The surface this binder covers on its target, carboxymuconolactone decarboxylase, is mostly helical. It mixes small residues such as glycine and alanine with aromatic, acidic and basic side chains. The binder is a helical miniprotein of 87 residues. Every structure and binding effect described here is a prediction, and nothing has been measured.

Target sequence: MTRRSRDFSTPNVNALRVDAAAMSEETENPIDPEELPSTAGEFAVEYPDVWDRYADLGEVCAASGPIDGETKRLVKLALAVAAQSEGAVHSHVRRARDEGVPPETLRHVAVLSIPTIGFPQAMAALSWIDDLVDEGDDTGSGARE

Starting binder sequence: GLTLGEQQRIIGRIIIAADRFAERRRSGEGTREERRRVVREIERLLEESGISESQQDELREYLEDEDNDDDLREFAEILYYDYLMNY

Modelled complex:
């Protein structure tokens, strides 16, 4: 059975250790986000059995309760906002657009986060959401009804 | 057909190929001919990956501009976040 997520490549084990070990108080510079995809790709190929369990965990978590559809998408977007992961925010916005979620709903997730994660962090998330919803039409100010 | 693990290994190889060439370009290396070879190998791997043809077509748009190395980095990030990470 083929799913959306398919395969892993040989990973760089140091990237995984950095993620786990970088939570120490002596580390102020987490892994560079631009290096994370290739590092994770290397890990997935080198440790395919570990990655298979991680993929299975995601599926089990998604199936373990009643949250689905747009509600699930918004919850996962909010988690990506809270984690301050630009790539995860972009990913959930792409999926939400494909699922027909209105742009104003996606922006509202970032606004709702303000009292919880702080204004600068929420504004960063809002800009990441706007990266993808603004691709449609910058002249849409007259299209509001 | 492919197991999930086999598919993920192919996707990881695609990510590595794209990211390594983009890194060479940031260092001022790599030619247009080398980019074409890298892209051709990436496209072969995409065909083996089990990703749907519709999704492959969308991904290929990031490979079209031979002068835009930021597109290769974005391609690798999309594969990572959409197909490798279970976010």
């Amino acid at each position: 059975m083929t799913r959306r997520s398919r395969d892993f490549s040989t990973p760089n084990v140091n990237a995984l250790r950095v993620d786990a070990a970088a939570m120490s108080e002596e580390t102020e510079n987490p892994i560079d986000p631009e290096e994370l995809p290739s590092t994770a790709g290397e890990f997935a190929v080198e440790y395919p059995d570990v990655w298979d369990r991680y993929a299975d965990l995601g599926e089990v978590c998604a199936a373990s309760g009643p949250i689905d559809g747009e509600t699930k998408r918004l919850v996962k977007l909010a988690l990506a906002v809270a984690a301050q992961s630009e790539g995860a925010v972009h990913s959930h916005v792409r999926r939400a657009r494909d699922e027909g979620v209105p742009p104003e709903t996606l922006r509202h997730v970032a606004v709702l986060s303000i009292p919880t994660i702080g204004f600068p962090q929420a504004m960063a998330a809002l800009s990441w959401i706007d990266d993808l919803v603004d691709e449609g039409d910058d002249t849409g100010s007259g299209a509001r009804e | 057909g492919l197991t999930l693990g086999e598919q993920q290994r192919i996707i990881g190889r695609i990510i590595i190929a794209a990211d390594r060439f983009a890194e060479r370009r940031r260092s001022g290396e790599g030619t247009r001919e080398e980019r074409r070879r890298v892209v051709r190998e990436i496209e072969r791997l995409l065909e083996e990956s089990g990703i749907s043809e519709s999704q492959q077509d969308e991904l290929r748009e990031y490979l079209e501009d031979e002068d835009n190395d930021d597109d290769l980095r974005e391609f690798a990030e999309i594969l990572y976040y959409d197909y490798l990470m279970n976010y």

Each candidate makes substitutions in the current lead, the best binder so far. At first that is the starting design, which the model cannot place on the target with confidence.

## Candidate 1: Tyr80Phe

Tyr80Phe, in the binder's fourth helix, reduces predicted binding. It removes a hydroxyl and keeps the ring, but neither version docks reliably, so no contact explains the difference.

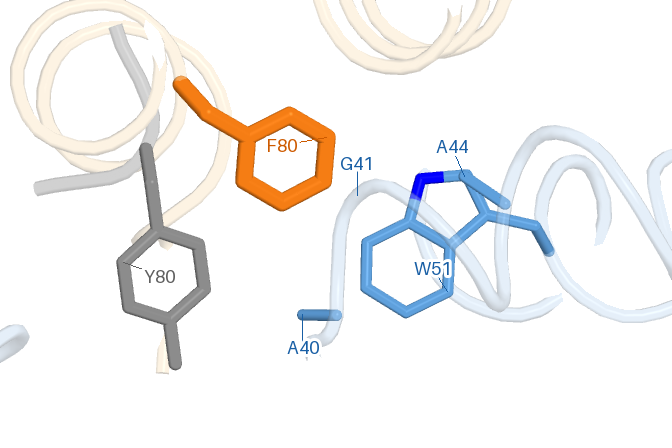
Tyr80Phe with the old binder laid onto the new pose, showing the old side chain in gray, the new one in orange, and target Ala40, Gly41, Ala44 and Trp51 in blue. Each close-up shows one of several predicted models, with close polar atoms joined by dashes; the description keeps to bonds found in a majority of the models.

## Candidate 2: Ser52Asp/Met85Tyr

Ser52Asp/Met85Tyr gives a predicted loss. One binder loop gains a negative charge and another an aromatic ring. With the placement still uncertain, neither can be singled out, and the starting design remains the current lead.

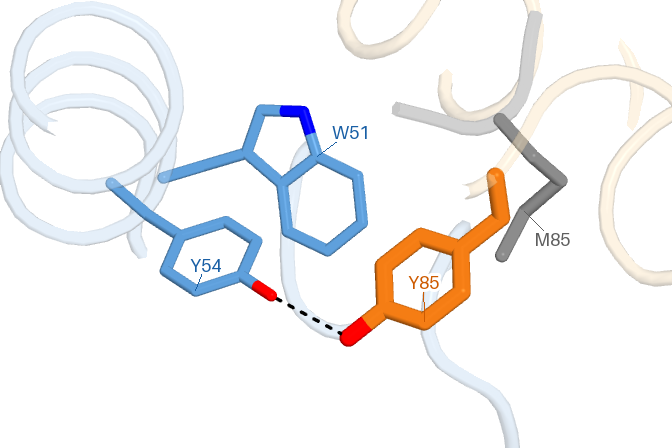
Met85Tyr beside target Trp51 and Tyr54.

## Candidate 3: Arg73Lys

With Arg73Lys, predicted binding is improved. The binder now takes a defined position, where Lys73 in its fourth helix rests against target Glu34 and hydrogen bonds to that residue's backbone. Both side chains are positive, so lysine's smaller tip may simply fit better. This becomes the current lead.

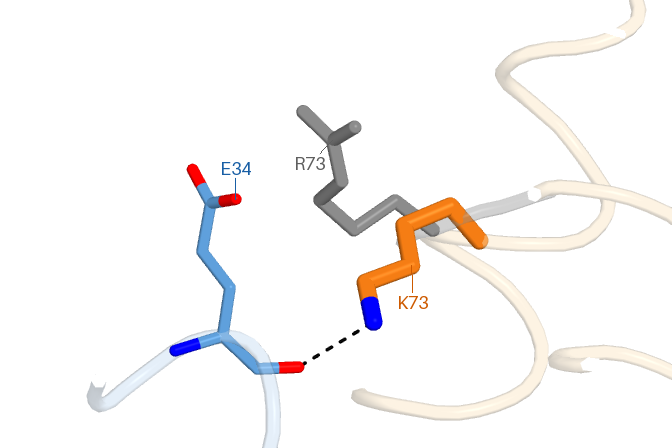
Arg73Lys beside target Glu34.

## Candidate 4: Glu64Arg/Tyr87Asn

Glu64Arg/Tyr87Asn makes the modelled interaction much weaker. In the current lead, Glu64 in the third helix has no lasting contact with the target. The binder's terminal Tyr87 lies against target Ala55 and Gly58, and its backbone hydrogen bonds to target Lys76. The variant no longer docks reliably. Losing the ring is the likelier cause, although this pair cannot separate the two effects.

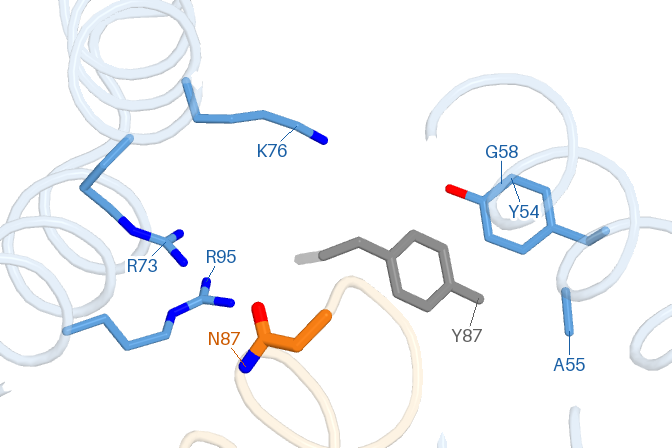
Tyr87Asn, laid onto the earlier pose, near target Ala55, Gly58 and Lys76.

## Candidate 5: Tyr87Asn

Tyr87Asn alone produces a large predicted loss, so it is enough to unsettle the complex. Asparagine could still offer the same backbone hydrogen bond, which points to the side chain. Target Ala55 and Gly58 probably form a flat patch that a broad ring covers better than a short amide.

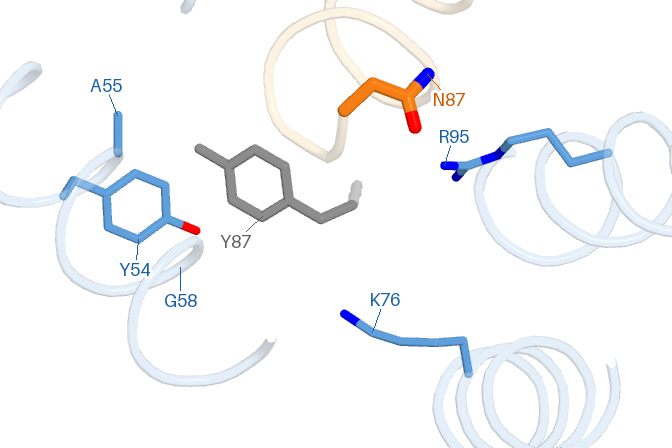
The single Tyr87Asn variant on the earlier pose, with target Tyr54, Ala55, Gly58, Lys76 and Arg95.

## Candidate 6: Tyr83Met

The Tyr83Met variant is far less likely to bind, by the model, and has no settled placement. Contacts do not explain this, since binder Tyr83 makes no consistent one with the target. It may support the fourth helix within the binder's own fold.

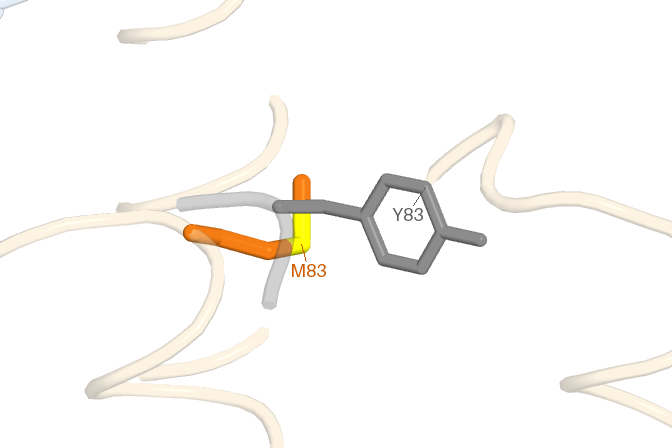
Tyr83Met, with no target residue close enough to draw.

## Candidate 7: Arg9Met/Ile16Phe

Arg9Met/Ile16Phe is predicted to weaken binding greatly. In the binder's first helix, Arg9 leans on target Pro48 and forms a salt bridge with target Asp52, while Ile16 sits against target Gly41 and Glu42. Methionine cannot keep the salt bridge, and phenylalanine may crowd a close fit. Either could explain why the docking becomes uncertain.

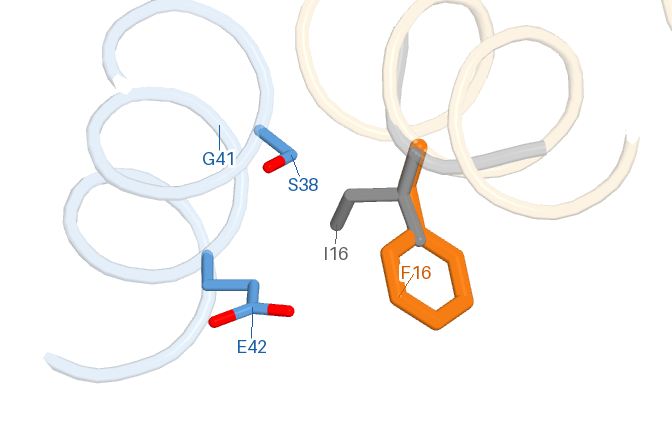
Ile16Phe, overlaid on the earlier pose, near target Ser38, Gly41 and Glu42.

## Candidate 8: Tyr80Phe

Tyr80Phe, now alongside binder Lys73, sharply reduces predicted binding. The current lead's Tyr80 nestles against target Leu36, Pro37 and Ala40, whereas the variant cannot be placed reliably. Phenylalanine should suit such nonpolar neighbours, and the hydroxyl shows no hydrogen bond to the target, so the contacts leave this unexplained.

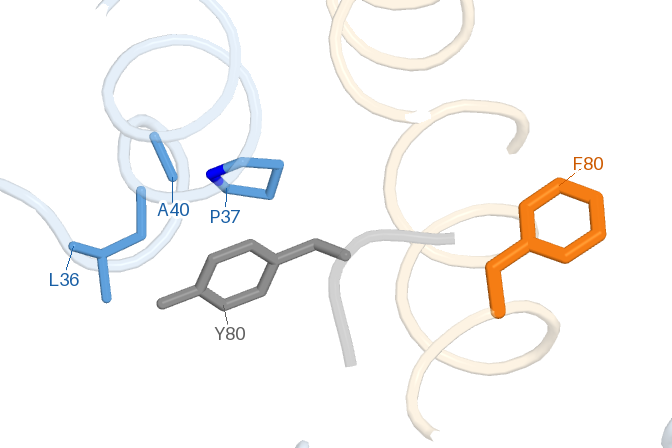
Tyr80Phe on the earlier pose, beside target Leu36, Pro37 and Ala40.

## Candidate 9: Asp82His

Asp82His brings a large predicted loss. From the binder's fourth helix, Asp82 hydrogen bonds to target Ser91 and forms a salt bridge with target Arg94. Histidine is bulkier and has no negative charge, which plausibly explains why the binder loses its defined position.

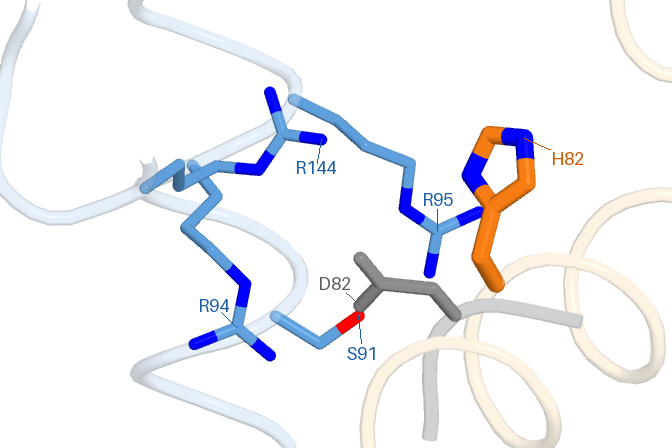
Asp82His, laid onto the earlier pose, among target Ser91, Arg94, Arg95 and Arg144.

## Candidate 10: Lys73Glu

The modelled interaction gets weaker with Lys73Glu, and the placement becomes uncertain. Glutamate's side chain cannot donate lysine's hydrogen bond to the backbone of target Glu34, and the two acids may also repel. The binder keeps Lys73.

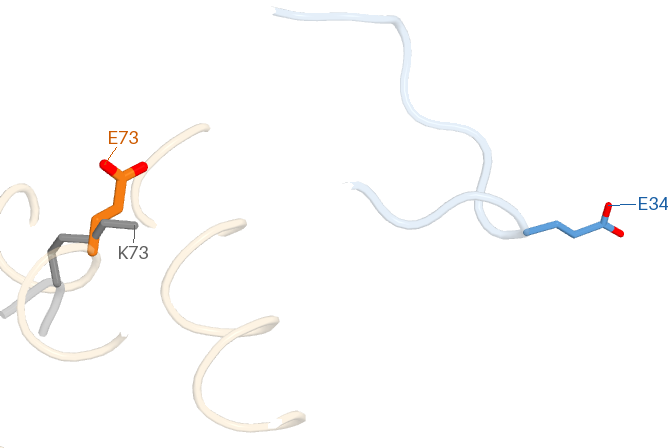
Lys73Glu next to target Glu34.

## Candidate 11: Ile15Phe

Ile15Phe leaves the design much less likely to bind, by the model. Ile15 in the binder's first helix rests on target Pro37, and with phenylalanine no dependable arrangement emerges. The larger ring may not fit where the two proteins already meet.

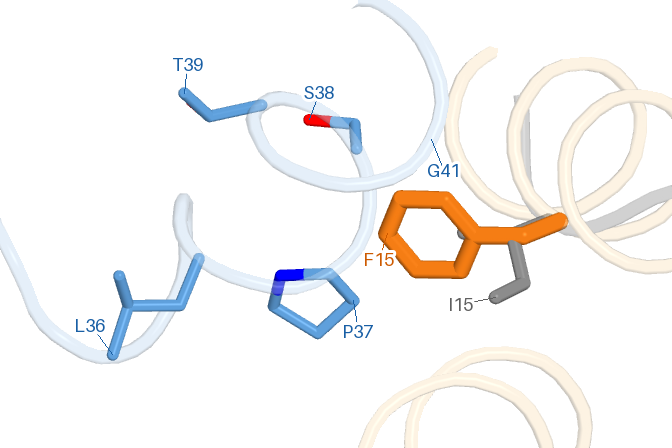
Ile15Phe, overlaid on the earlier pose, near target Leu36, Pro37 and Ser38.

## Candidate 12: Tyr80Phe/Asn86Ile

Tyr80Phe/Asn86Ile gives a predicted gain. Binder Phe80 covers target Leu36, Pro37 and Ala40, as tyrosine does. In the binder's tail, Ile86 keeps the backbone hydrogen bond to target Arg95 but gives up asparagine's contact with target His92.

Other contacts shift too. The backbones of binder Tyr81 and Met85 gain hydrogen bonds to target Arg95, and binder Tyr87 reaches target Glu59. Binder Leu4 leaves target Ala55 and Glu59, and binder Leu84 leaves target Ala40.

Since Tyr80Phe alone is a predicted loss on the same lead, Asn86Ile makes the difference when Phe80 is present, perhaps by reseating the tail. Its effect alone is untested. Both substitutions carry forward.

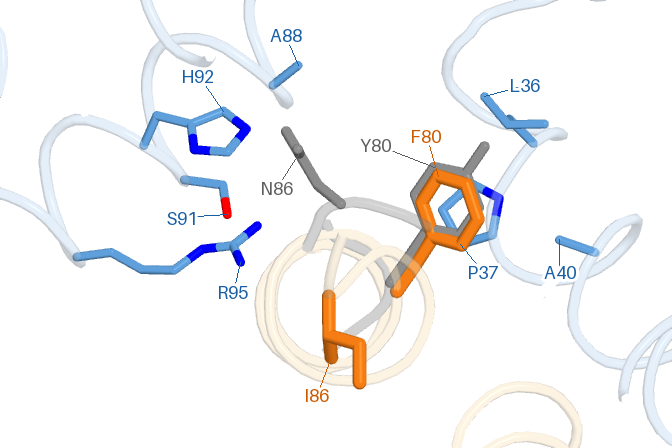
Tyr80Phe/Asn86Ile with target Leu36, Pro37, Ala40, His92 and Arg95.

## Candidate 13: Tyr87Asn

On the new lead, Tyr87Asn again greatly reduces predicted binding. Here the binder's tyrosine lies across target Gly58, Glu59 and Ala62, with its backbone bonded to target Lys76. Reliable docking disappears with the ring, suggesting that the adjusted tail still needs this anchor.

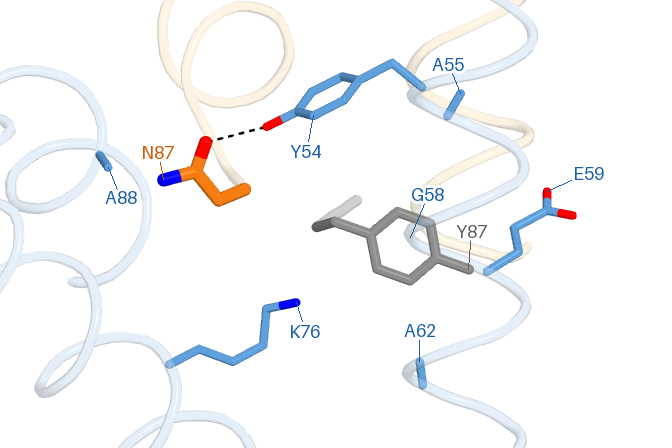
Tyr87Asn near target Gly58, Glu59, Ala62 and Lys76.

## Candidate 14: Gly12Ala

Gly12Ala is predicted to strengthen binding. Gly12 in the binder's first helix only grazes target Gly41 and Val45, whereas alanine sits snugly on Gly41. The added methyl probably fills a small gap, and alanine also favors a helix more than glycine does. This becomes the current lead.

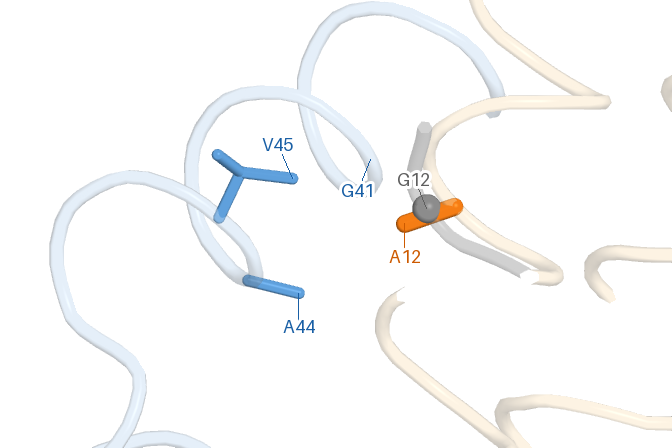
Gly12Ala facing target Gly41, Ala44 and Val45.

## Candidate 15: Tyr62Leu/Asp82Glu

With Tyr62Leu/Asp82Glu, the modelled interaction gets much weaker. Tyr62 in the binder's third helix lies against target Arg144, a contact leucine does not maintain. Binder Glu82 only brushes target Ser91, Arg94 and Arg95, without aspartate's hydrogen bond and salt bridge. The charge is unchanged, so side-chain length seems to matter there, but either substitution could drive the loss.

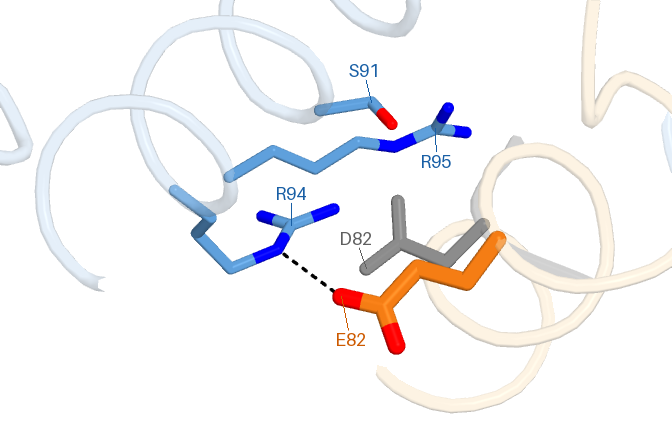
Asp82Glu beside target Ser91, Arg94 and Arg95.

## Candidate 16: Glu58Lys/Leu84Ala

A large predicted loss follows Glu58Lys/Leu84Ala. Glu58 in the binder's third helix has no regular partner on the target, while lysine forms a salt bridge with target Asp98. In the fourth helix, Ala84 still touches target Trp51, as leucine does.

The binder's first helix changes its contacts, however. Its Leu4 regains target Ala55 and Glu59, but its Gln8 loses a hydrogen bond to target Trp51, and its Arg9 and Ala12 no longer rest on target Pro48 and Gly41, respectively. Shrinking the leucine may let the helices shift, though neither substitution is tested alone. The new salt bridge does not offset the damage.

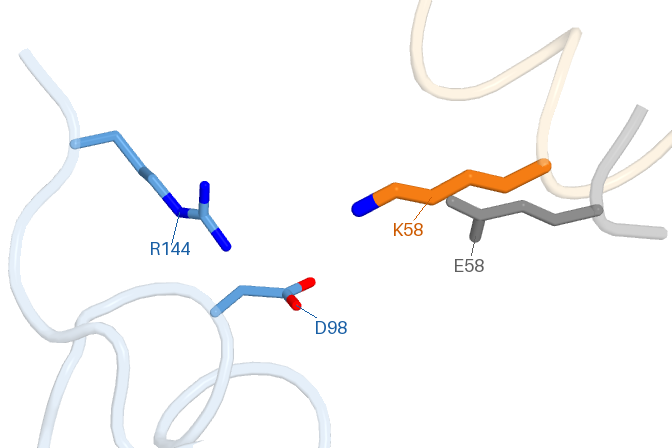
Glu58Lys with target Asp98 and Arg144.

## What the predictions favor

The best design is candidate 14, carrying Gly12Ala/Arg73Lys/Tyr80Phe/Asn86Ile. Its predicted binding is greatly improved over the start, and its interface is modelled with confidence.

Final binder sequence: GLTLGEQQRIIARIIIAADRFAERRRSGEGTREERRRVVREIERLLEESGISESQQDELREYLEDEDNDDDLKEFAEILFYDYLMIY

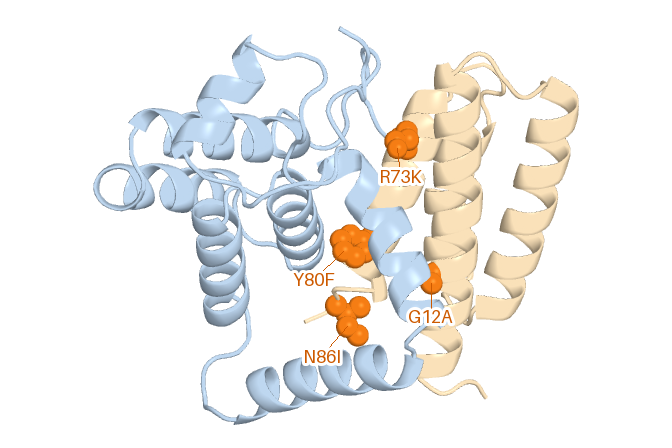
The whole final complex, with the target pale blue, the binder pale orange, and side chains that differ from the start as orange spheres.

Along the binder's first helix, the predictions favor a close fit: alanine at 12 against target Gly41, and isoleucine at 15 against target Pro37. Binder Arg9 and Ile16 look worth keeping, though they are only tested together. Elsewhere on the binder, the model prefers lysine at 73 for target Glu34, a short acid at 82 for target Ser91 and Arg94, and tyrosine at 87 over target Gly58. Binder Phe80 is favored only with Ile86, in a tail whose backbone engages target Arg95.

The predictions argue against bulky rings at binder positions 15 and 82, an acid at 73, a short amide at 87, and methionine in place of Tyr83. Trimming binder Tyr62 or Leu84 is also suspect, although that evidence comes only from paired substitutions.